Student: The target is the co-chaperone DjlA N-terminal domain-containing protein from Alteromonadaceae.

Target sequence: MLKSLLQLFETKESEEQQKHTVELATAALLSEIMRADDNVTDSELKAYKTHLYKQFELSDDELKLLMEEGRMSAEEAVDLVQFTKIINQTCDPDQKRDILEGLWVIAYADNQLAPIEEHTIRRISDLLHVPHSHFIKAKLHVSPEN

Starting minibinder sequence: MTRRERLERFVRSAAFSFIEAAREVEAIERSGDASPEERERRGRLLRRHAHRLQLWTQLLEEVIAEEAAQ

A model of the two together, with the target as the first chain:
Amino acid sequence: MLKSLLQLFETKESEEQQKHTVELATAALLSEIMRADDNVTDSELKAYKTHLYKQFELSDDELKLLMEEGRMSAEEAVDLVQFTKIINQTCDPDQKRDILEGLWVIAYADNQLAPIEEHTIRRISDLLHVPHSHFIKAKLHVSPEN
Amino acid sequence: MTRRERLERFVRSAAFSFIEAAREVEAIERSGDASPEERERRGRLLRRHAHRLQLWTQLLEEVIAEEAAQ
């Protein structure tokens, strides 16, 4: 056991890179959309859980822990750059589009889109360097009017 | 990435977050400048990170034990 635990710290990655995983960064960004209007609904929590499960295929226990950690990290964050930086370093354009779709799914979870949620998704999309056409396409794909 | 490798990254992430929170509590105690409210907030965060580290470590230990039994 001790040798296995010590092996965890044998990497040469920086502390910043080791503090944030792509899974945690994704969960934190999704949580920021839920926090944007001050009321987290059951529909938003279901959308949050479903997206993380689909993207990462975690066990129920892992998923519950990731969801809680993502919400805590979003609450603690001064800004979103710490999360988008990890995603920019590790994700290809297809993975970024998947994250963007997840943000819209959460925002539309109750078939309503608050202006603060759309603004937040725009800010995240800009930080991820997603083209505006992909921002619009992802919104239309998820919108209940389609 | 395997499940074990993913869990190892989660444990490492939680450990560094805990260490960072501990450093902040220590700095506040050394300086004496923080309000009682700020000290309590930092303590709560430290305890939350410790708990998450414990839970992620328990999941990783289960996977290691399962692999050893194979």
């Amino acid at each position: 056991m001790l040798k296995s635990l010590l092996q965890l710290f044998e990497t040469k990655e920086s502390e910043e890179q080791q503090k944030h995983t792509v899974e945690l960064a994704t969960a934190a960004l999704l949580s920021e959309i839920m926090r944007a209007d001050d009321n987290v609904t059951d529909s938003e929590l279901k959308a949050y859980k479903t997206h993380l499960y689909k993207q990462f295929e975690l066990s129920d226990d892992e998923l519950k822990l990731l969801m809680e950690e993502g919400r805590m990290s979003a609450e603690e964050a001064v800004d979103l750059v710490q999360f988008t930086k990890i995603i920019n370093q590790t994700c290809d354009p297809d993975q970024k589009r998947d994250i963007l779709e997840g943000l819209w799914v959460i925002a539309y979870a109750d078939n309503q889109l608050a202006p603060i949620e759309e603004h937040t998704i725009r800010r995240i999309s800009d930080l991820l360097h997603v083209p505006h056409s992909h921002f619009i396409k992802a919104k239309l794909h998820v919108s209940p009017e389609n | 990435m395997t499940r074990r490798e993913r869990l190892e990254r989660f444990v490492r992430s939680a450990a560094f977050s805990f260490i960072e929170a501990a450093r902040e509590v220590e700095a506040i105690e050394r300086s004496g400048d923080a309000s009682p409210e700020e000290r309590e907030r930092r303590g709560r965060l430290l305890r939350r990170h410790a708990h998450r580290l414990q839970l992620w470590t328990q999941l990783l230990e289960e996977v290691i034990a399962e692999e050893a039994a194979q």

Tutor: All structures and outcomes here come from computation, not from experiment.

Student: Do you estimate that Ile19Val + Arg52Ile in the binder improves, impairs, or maintains binding?

Tutor: It likely improves predicted binding, by a wide margin. Binder Arg52 lies against target Glu69 and Met72; isoleucine keeps both and adds Leu65 and Glu68. A branched hydrocarbon may suit the leucine and methionine better than a charged group does. Position 19 has no lasting contact before or after, but the two effects aren't separated. This mutant becomes the best design so far, and both mutations carry forward.

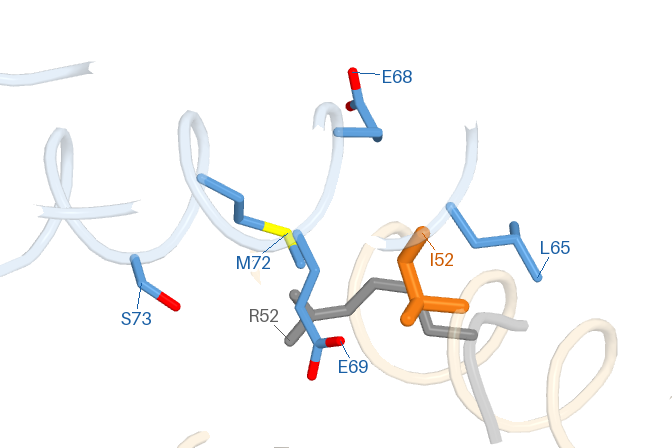
Arg52Ile, with the old side chain gray, the new one orange, and target Leu65, Glu68, Glu69 and Met72 blue. Here and below, any dashes link polar atoms that lie close in one sampled model; some don't hold up in repeat predictions, and the text doesn't count them.

Student: Does the binder bind the target better with Arg3Tyr + Leu7Asn?

Tutor: No, predicted binding is about the same. Binder Tyr3 still touches target Glu62 but trades the salt bridge to it for a hydrogen bond to Ser59. Binder Asn7 hydrogen-bonds to Glu62, where leucine simply rested. These exchanges may balance out, and neither is kept.

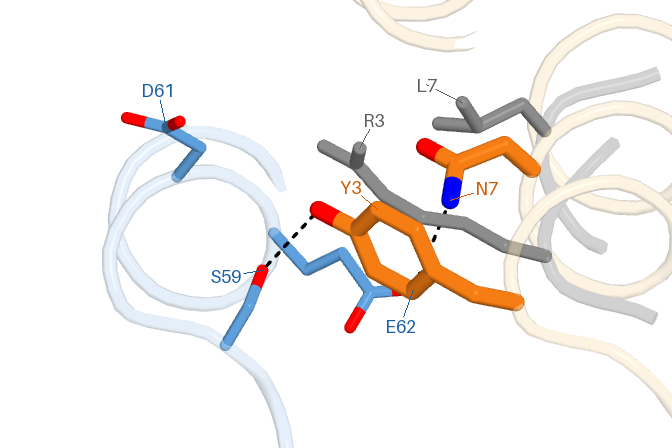
Arg3Tyr + Leu7Asn beside target Ser59, Asp61 and Glu62.

Student: What's the binding verdict on His49Leu + Trp56Leu?

Tutor: Unfavorable: much weaker predicted binding. In the best design so far, His49 touches target Met72 and hydrogen-bonds to Glu76, while Trp56 covers target Glu62, Leu65 and Leu66 and hydrogen-bonds to Glu69. Leucine side chains can make neither bond, which may matter, but the mutant can't be placed reliably, so its contacts are unknown. It is dropped.

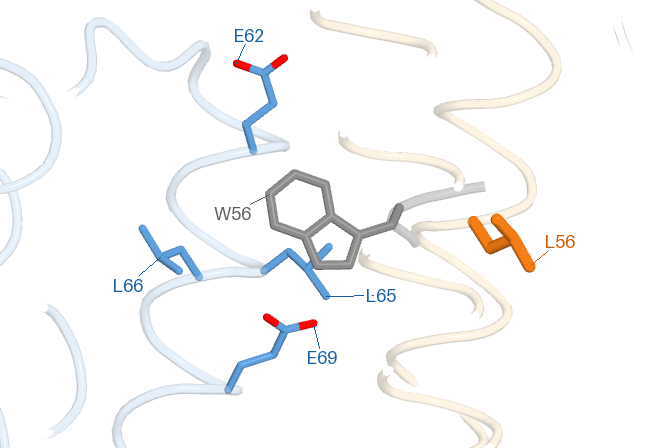
Trp56Leu with target Glu62, Leu65, Leu66 and Glu69.

Student: Would Leu55Gly + Trp56Arg be a step backward for this binder?

Tutor: No, the prediction is more like standing still. Binder Gly55 only grazes target Leu65, Arg56 gives up tryptophan's broad packing, and binder Phe10 loses target Thr21. However, Arg56 forms a salt bridge with target Glu69, which may compensate. The best design so far stays.

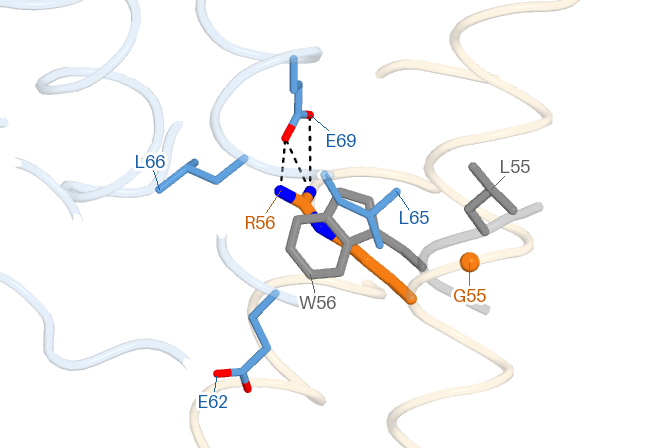
Leu55Gly + Trp56Arg near target Glu62, Leu65, Leu66 and Glu69.

Student: Can you tell me whether Phe10Ile + Arg48Pro improves or worsens binding?

Tutor: It worsens predicted binding, so it is set aside. Binder Ile10 keeps target Glu23 but loses Thr21 and Leu58. Binder Pro48 loses the salt bridge to target Glu75 and most contact with Met72, and proline may also disturb the second helix. Salt bridges from binder Arg6 and Arg9 disappear too. Either mutation could be responsible.

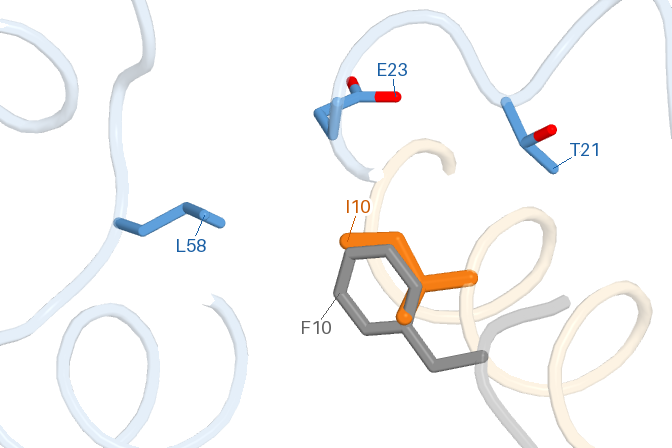
Phe10Ile beside target Thr21, Glu23 and Leu58.

Student: Should Arg3Val + Leu55Phe go into the affinity-maturation round?

Tutor: No; it is predicted to undermine binding severely. Binder Val3 loses the salt bridge to target Glu62, and the binder sits differently: residue 55 leaves target Leu65 for Thr21, Leu24, Phe83 and Ile86. The ring may fit poorly at the original site, though the lost charge could also contribute.

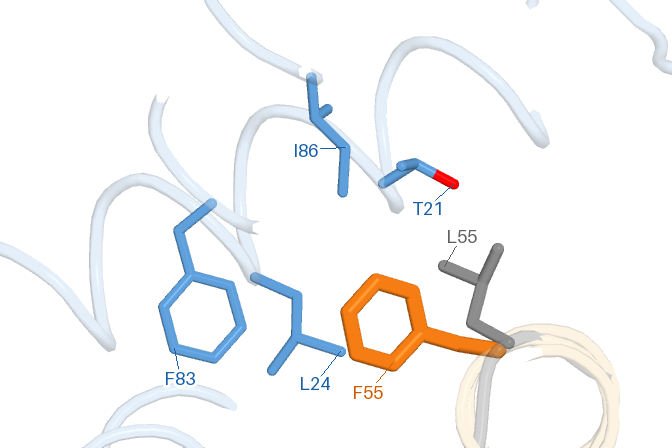
Leu55Phe with target Thr21, Leu24, Phe83 and Ile86, the old binder overlaid on the new pose.

Student: What's your estimate for Ser13Glu + Phe16Ala: does it improve, impair, or maintain binding?

Tutor: It likely maintains modelled binding. Binder residue 13 swaps a hydrogen bond to the target's Lys19 backbone for one to His20 and gains contact with Thr21 and Leu24, but brings negative charge near Glu69. Binder Ala16 loses the ring's contacts with target Glu15 and Lys19. Gains and costs may cancel, and neither mutation stays.

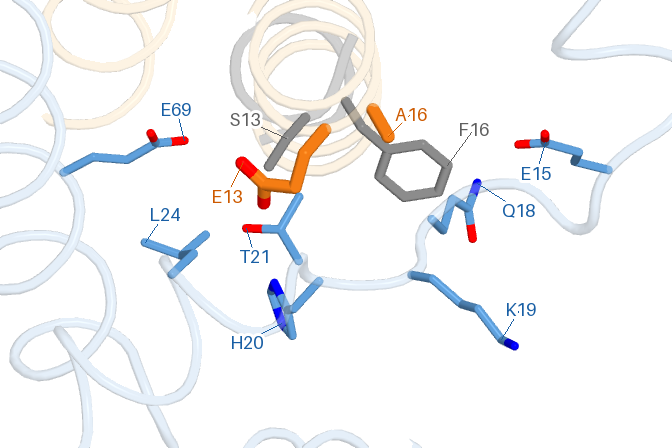
Ser13Glu + Phe16Ala among target Glu15, Gln18, Lys19, His20, Thr21, Leu24 and Glu69.

Student: Is binding better with Phe10Val + Leu45Met?

Tutor: No, it is computed to be about the same, so neither is adopted. Binder Val10 loses target Glu23 and Leu58 and only brushes Thr21, while Met45 keeps target Glu76 and adds Met72. Either the longer methionine offsets the loss, or the ring at position 10 matters less than its contacts suggest.

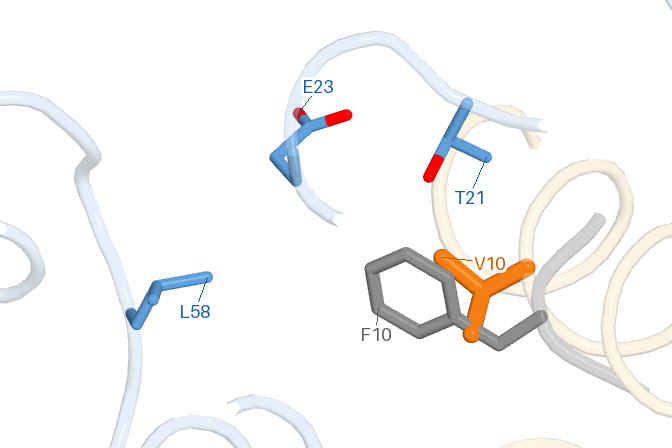
Phe10Val with target Thr21, Glu23 and Leu58.

Student: What's the verdict on Arg3Leu + Leu55Tyr?

Tutor: Unfavorable: predicted binding is far weaker, and the mutant is discarded. Leucine can't replace binder Arg3's salt bridge to target Glu62, and tyrosine may be too bulky where binder Leu55 meets target Leu65. No dependable arrangement emerges to check this. Again an aromatic at 55 comes with an aliphatic at 3, so the blame can't be assigned.

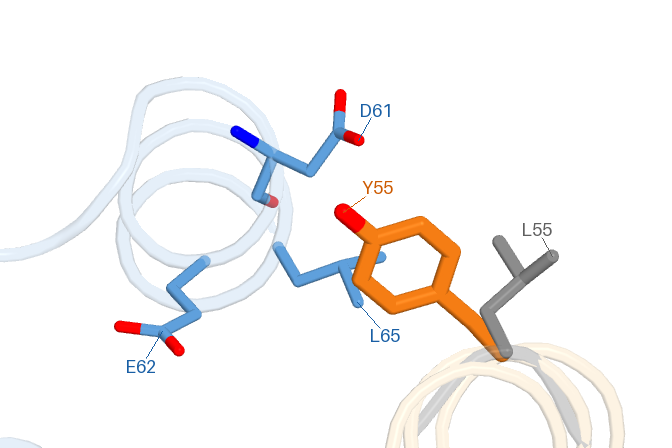
Leu55Tyr overlaid on the earlier design's pose, near target Asp61, Glu62 and Leu65.

Student: Would Arg3Lys + Arg9Tyr be a step backward?

Tutor: No, predicted binding stands still, and neither is kept. Binder Lys3 and Tyr9 lose the salt bridges to target Glu62 and Glu23, respectively, leaving faint contacts with Glu62 and Thr21. Binder Ser13 shifts its hydrogen bond from target Lys19 to His20. Those bridges appear dispensable, perhaps because water competes for the charges.

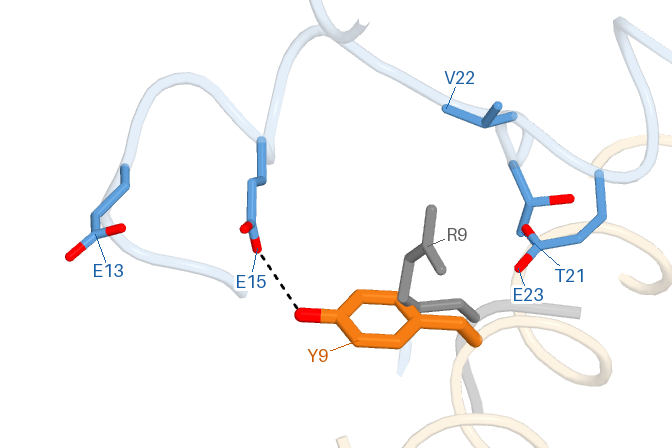
Arg9Tyr near target Thr21, Val22 and Glu23.

Student: Does Arg3Lys + Arg9His improve or worsen binding?

Tutor: Neither; the prediction looks neutral. Like tyrosine, binder His9 just skims target Thr21, and the same salt bridges vanish. Position 9 seems tolerant of either ring. The best design so far is unchanged.

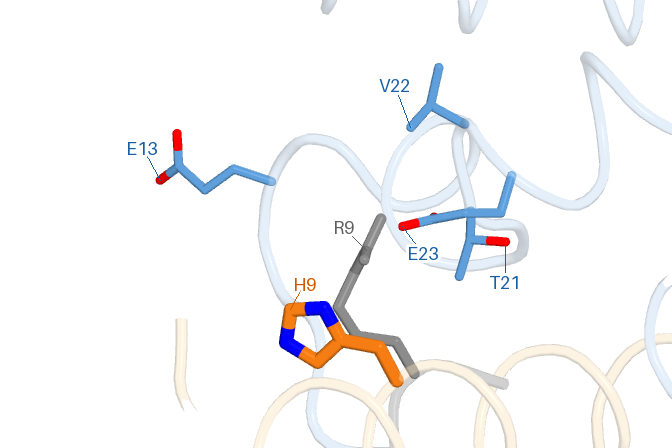
Arg9His near target Glu13, Thr21, Val22 and Glu23.

Student: Should Glu20Tyr + Ile64Gln go into affinity maturation?

Tutor: Optional; modelled binding seems unaffected, and they are left out. Binder residue 20 exchanges a salt bridge to target Lys19 for a glancing contact with Glu76, suggesting that this bridge also adds little. Binder residue 64 has no persistent target contact in either form.

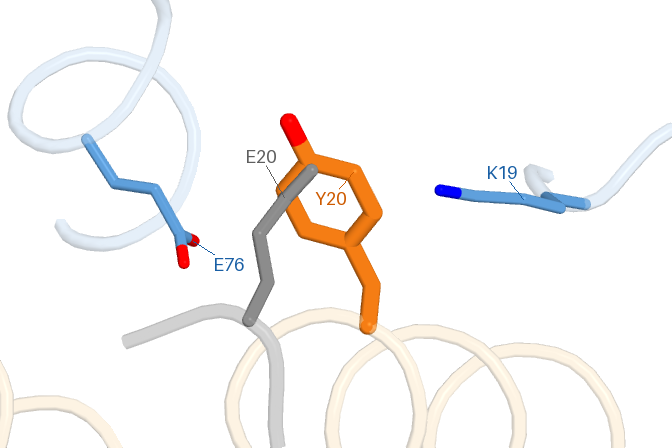
Glu20Tyr with target Lys19 and Glu76.

Student: Would you expect Leu45Val + His49Phe to improve, impair, or maintain binding?

Tutor: It likely improves predicted binding. Binder Phe49 stays against target Met72 but gives up histidine's hydrogen bond to Glu76. That glutamate still touches binder residue 45 and gains a salt bridge from binder Arg41. A nonpolar ring suits methionine, and the smaller valine may leave room for the arginine, though neither mutation is tested alone. Both carry forward into the new best design so far.

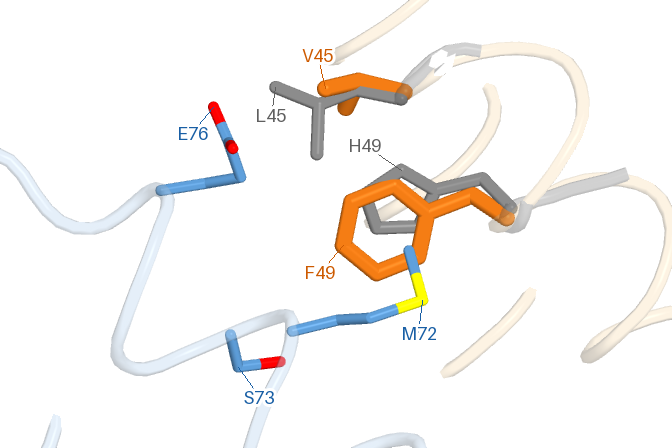
Leu45Val + His49Phe beside target Met72, Ser73 and Glu76.

Student: Does that design bind better with Ala15Gly + Glu24Arg?

Tutor: No, it is predicted to bind about the same. Neither original residue holds a target contact. Binder Gly15 lightly meets target Phe9, and Arg24 forms a salt bridge and a backbone hydrogen bond with target Glu76. Meanwhile, binder Arg48 loses its bridge to target Glu75, and glycine may loosen the helix, possibly offsetting the gain. Neither is retained.

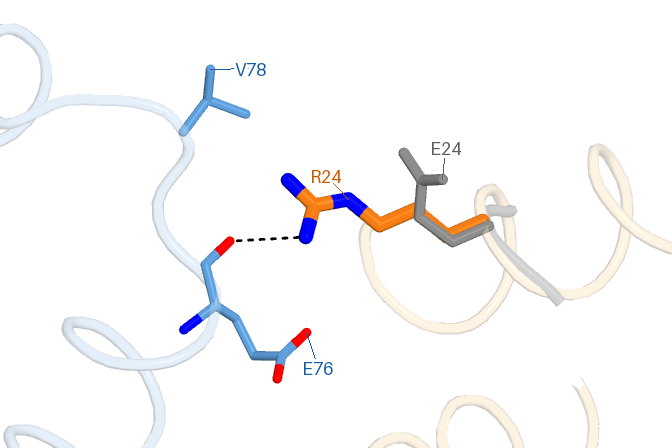
Glu24Arg near target Glu76 and Val78.

Student: What's the binding verdict on Leu7Met + Arg48Ile?

Tutor: Unfavorable: far weaker computed binding, so it is rejected. Binder Leu7 rests against target Glu62, while Arg48 lies along target Met72 and pairs with Glu75. Isoleucine lacks that reach and charge, but the mutant's placement is too uncertain to show what happens, and Met7 may contribute.

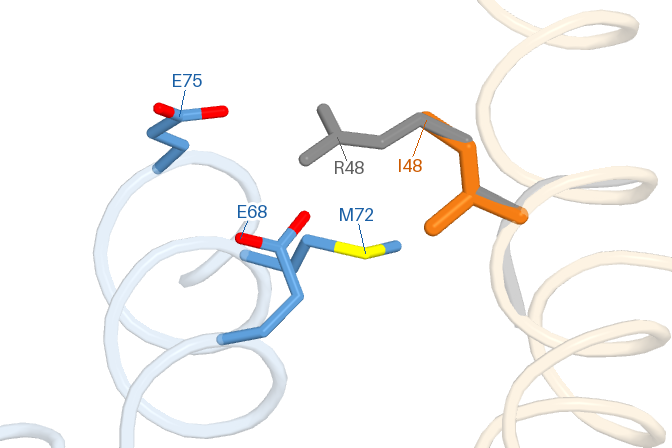
Arg48Ile overlaid on the earlier design's pose, with target Glu68, Met72 and Glu75.

Student: Would Arg12Phe + Arg23Asp be a step backward?

Tutor: No, more like standing still in the predictions. Binder Phe12 makes marginal contact with target Gln18 and Lys19, where arginine has no stable partner. Binder Asp23 loses the salt bridge to target Glu13, and Val19 parts from target Phe9. These contacts appear to count for little, and neither mutation is kept.

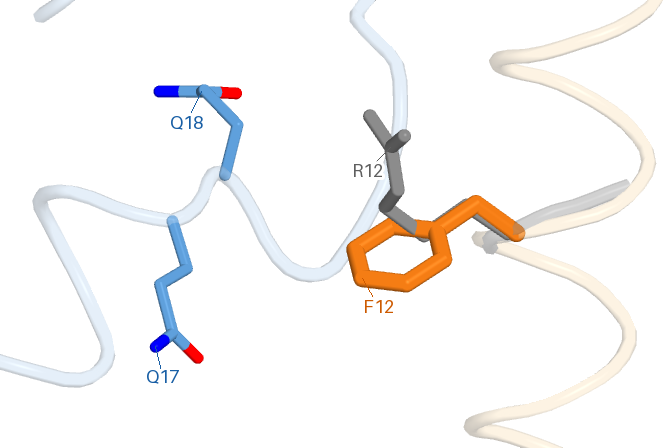
Arg12Phe beside target Gln17 and Gln18.

Student: Which design is best overall?

Tutor: The one carrying Ile19Val + Leu45Val + His49Phe + Arg52Ile, which has a confidently modelled interface and is predicted to bind far better than the start.

Its sequence: MTRRERLERFVRSAAFSFVEAAREVEAIERSGDASPEERERRGRVLRRFAHILQLWTQLLEEVIAEEAAQ

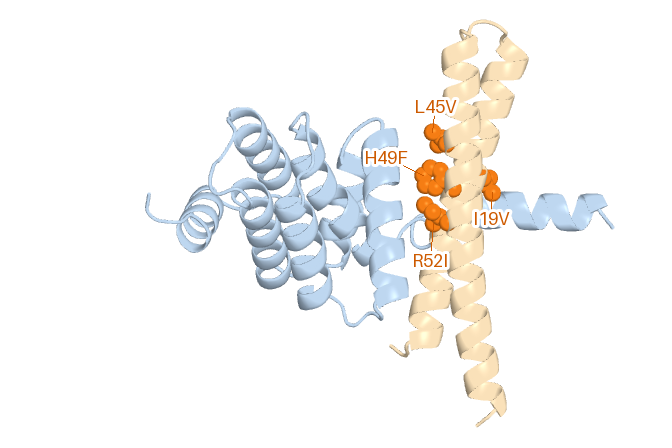
The final complex, with the target pale blue, the binder pale orange, and side chains that differ from the start as orange spheres.

Student: So what does this target want from a binder?

Tutor: The predictions favor a second helix that covers target Leu65, Leu66 and Met72 with hydrophobic side chains: binder Phe49, Ile52, Leu55 and Trp56. Ile52 arrives together with Val19, and Phe49 with Val45, so credit belongs to the pairs. Around that patch, binder Arg41, Arg48 and Trp56 offer polar partners to target Glu76, Glu75 and Glu69. Arginine at 56, which also reaches Glu69, is tolerated alongside Gly55.

On the binder's first helix, Phe10 meets target Thr21, Glu23 and Leu58, but this helix accepts many changes, and several of its salt bridges seem optional. The predictions argue against leucines at both 49 and 56, an aromatic at 55 combined with an aliphatic at 3, and proline or isoleucine at 48, although every one of those warnings comes from paired mutations.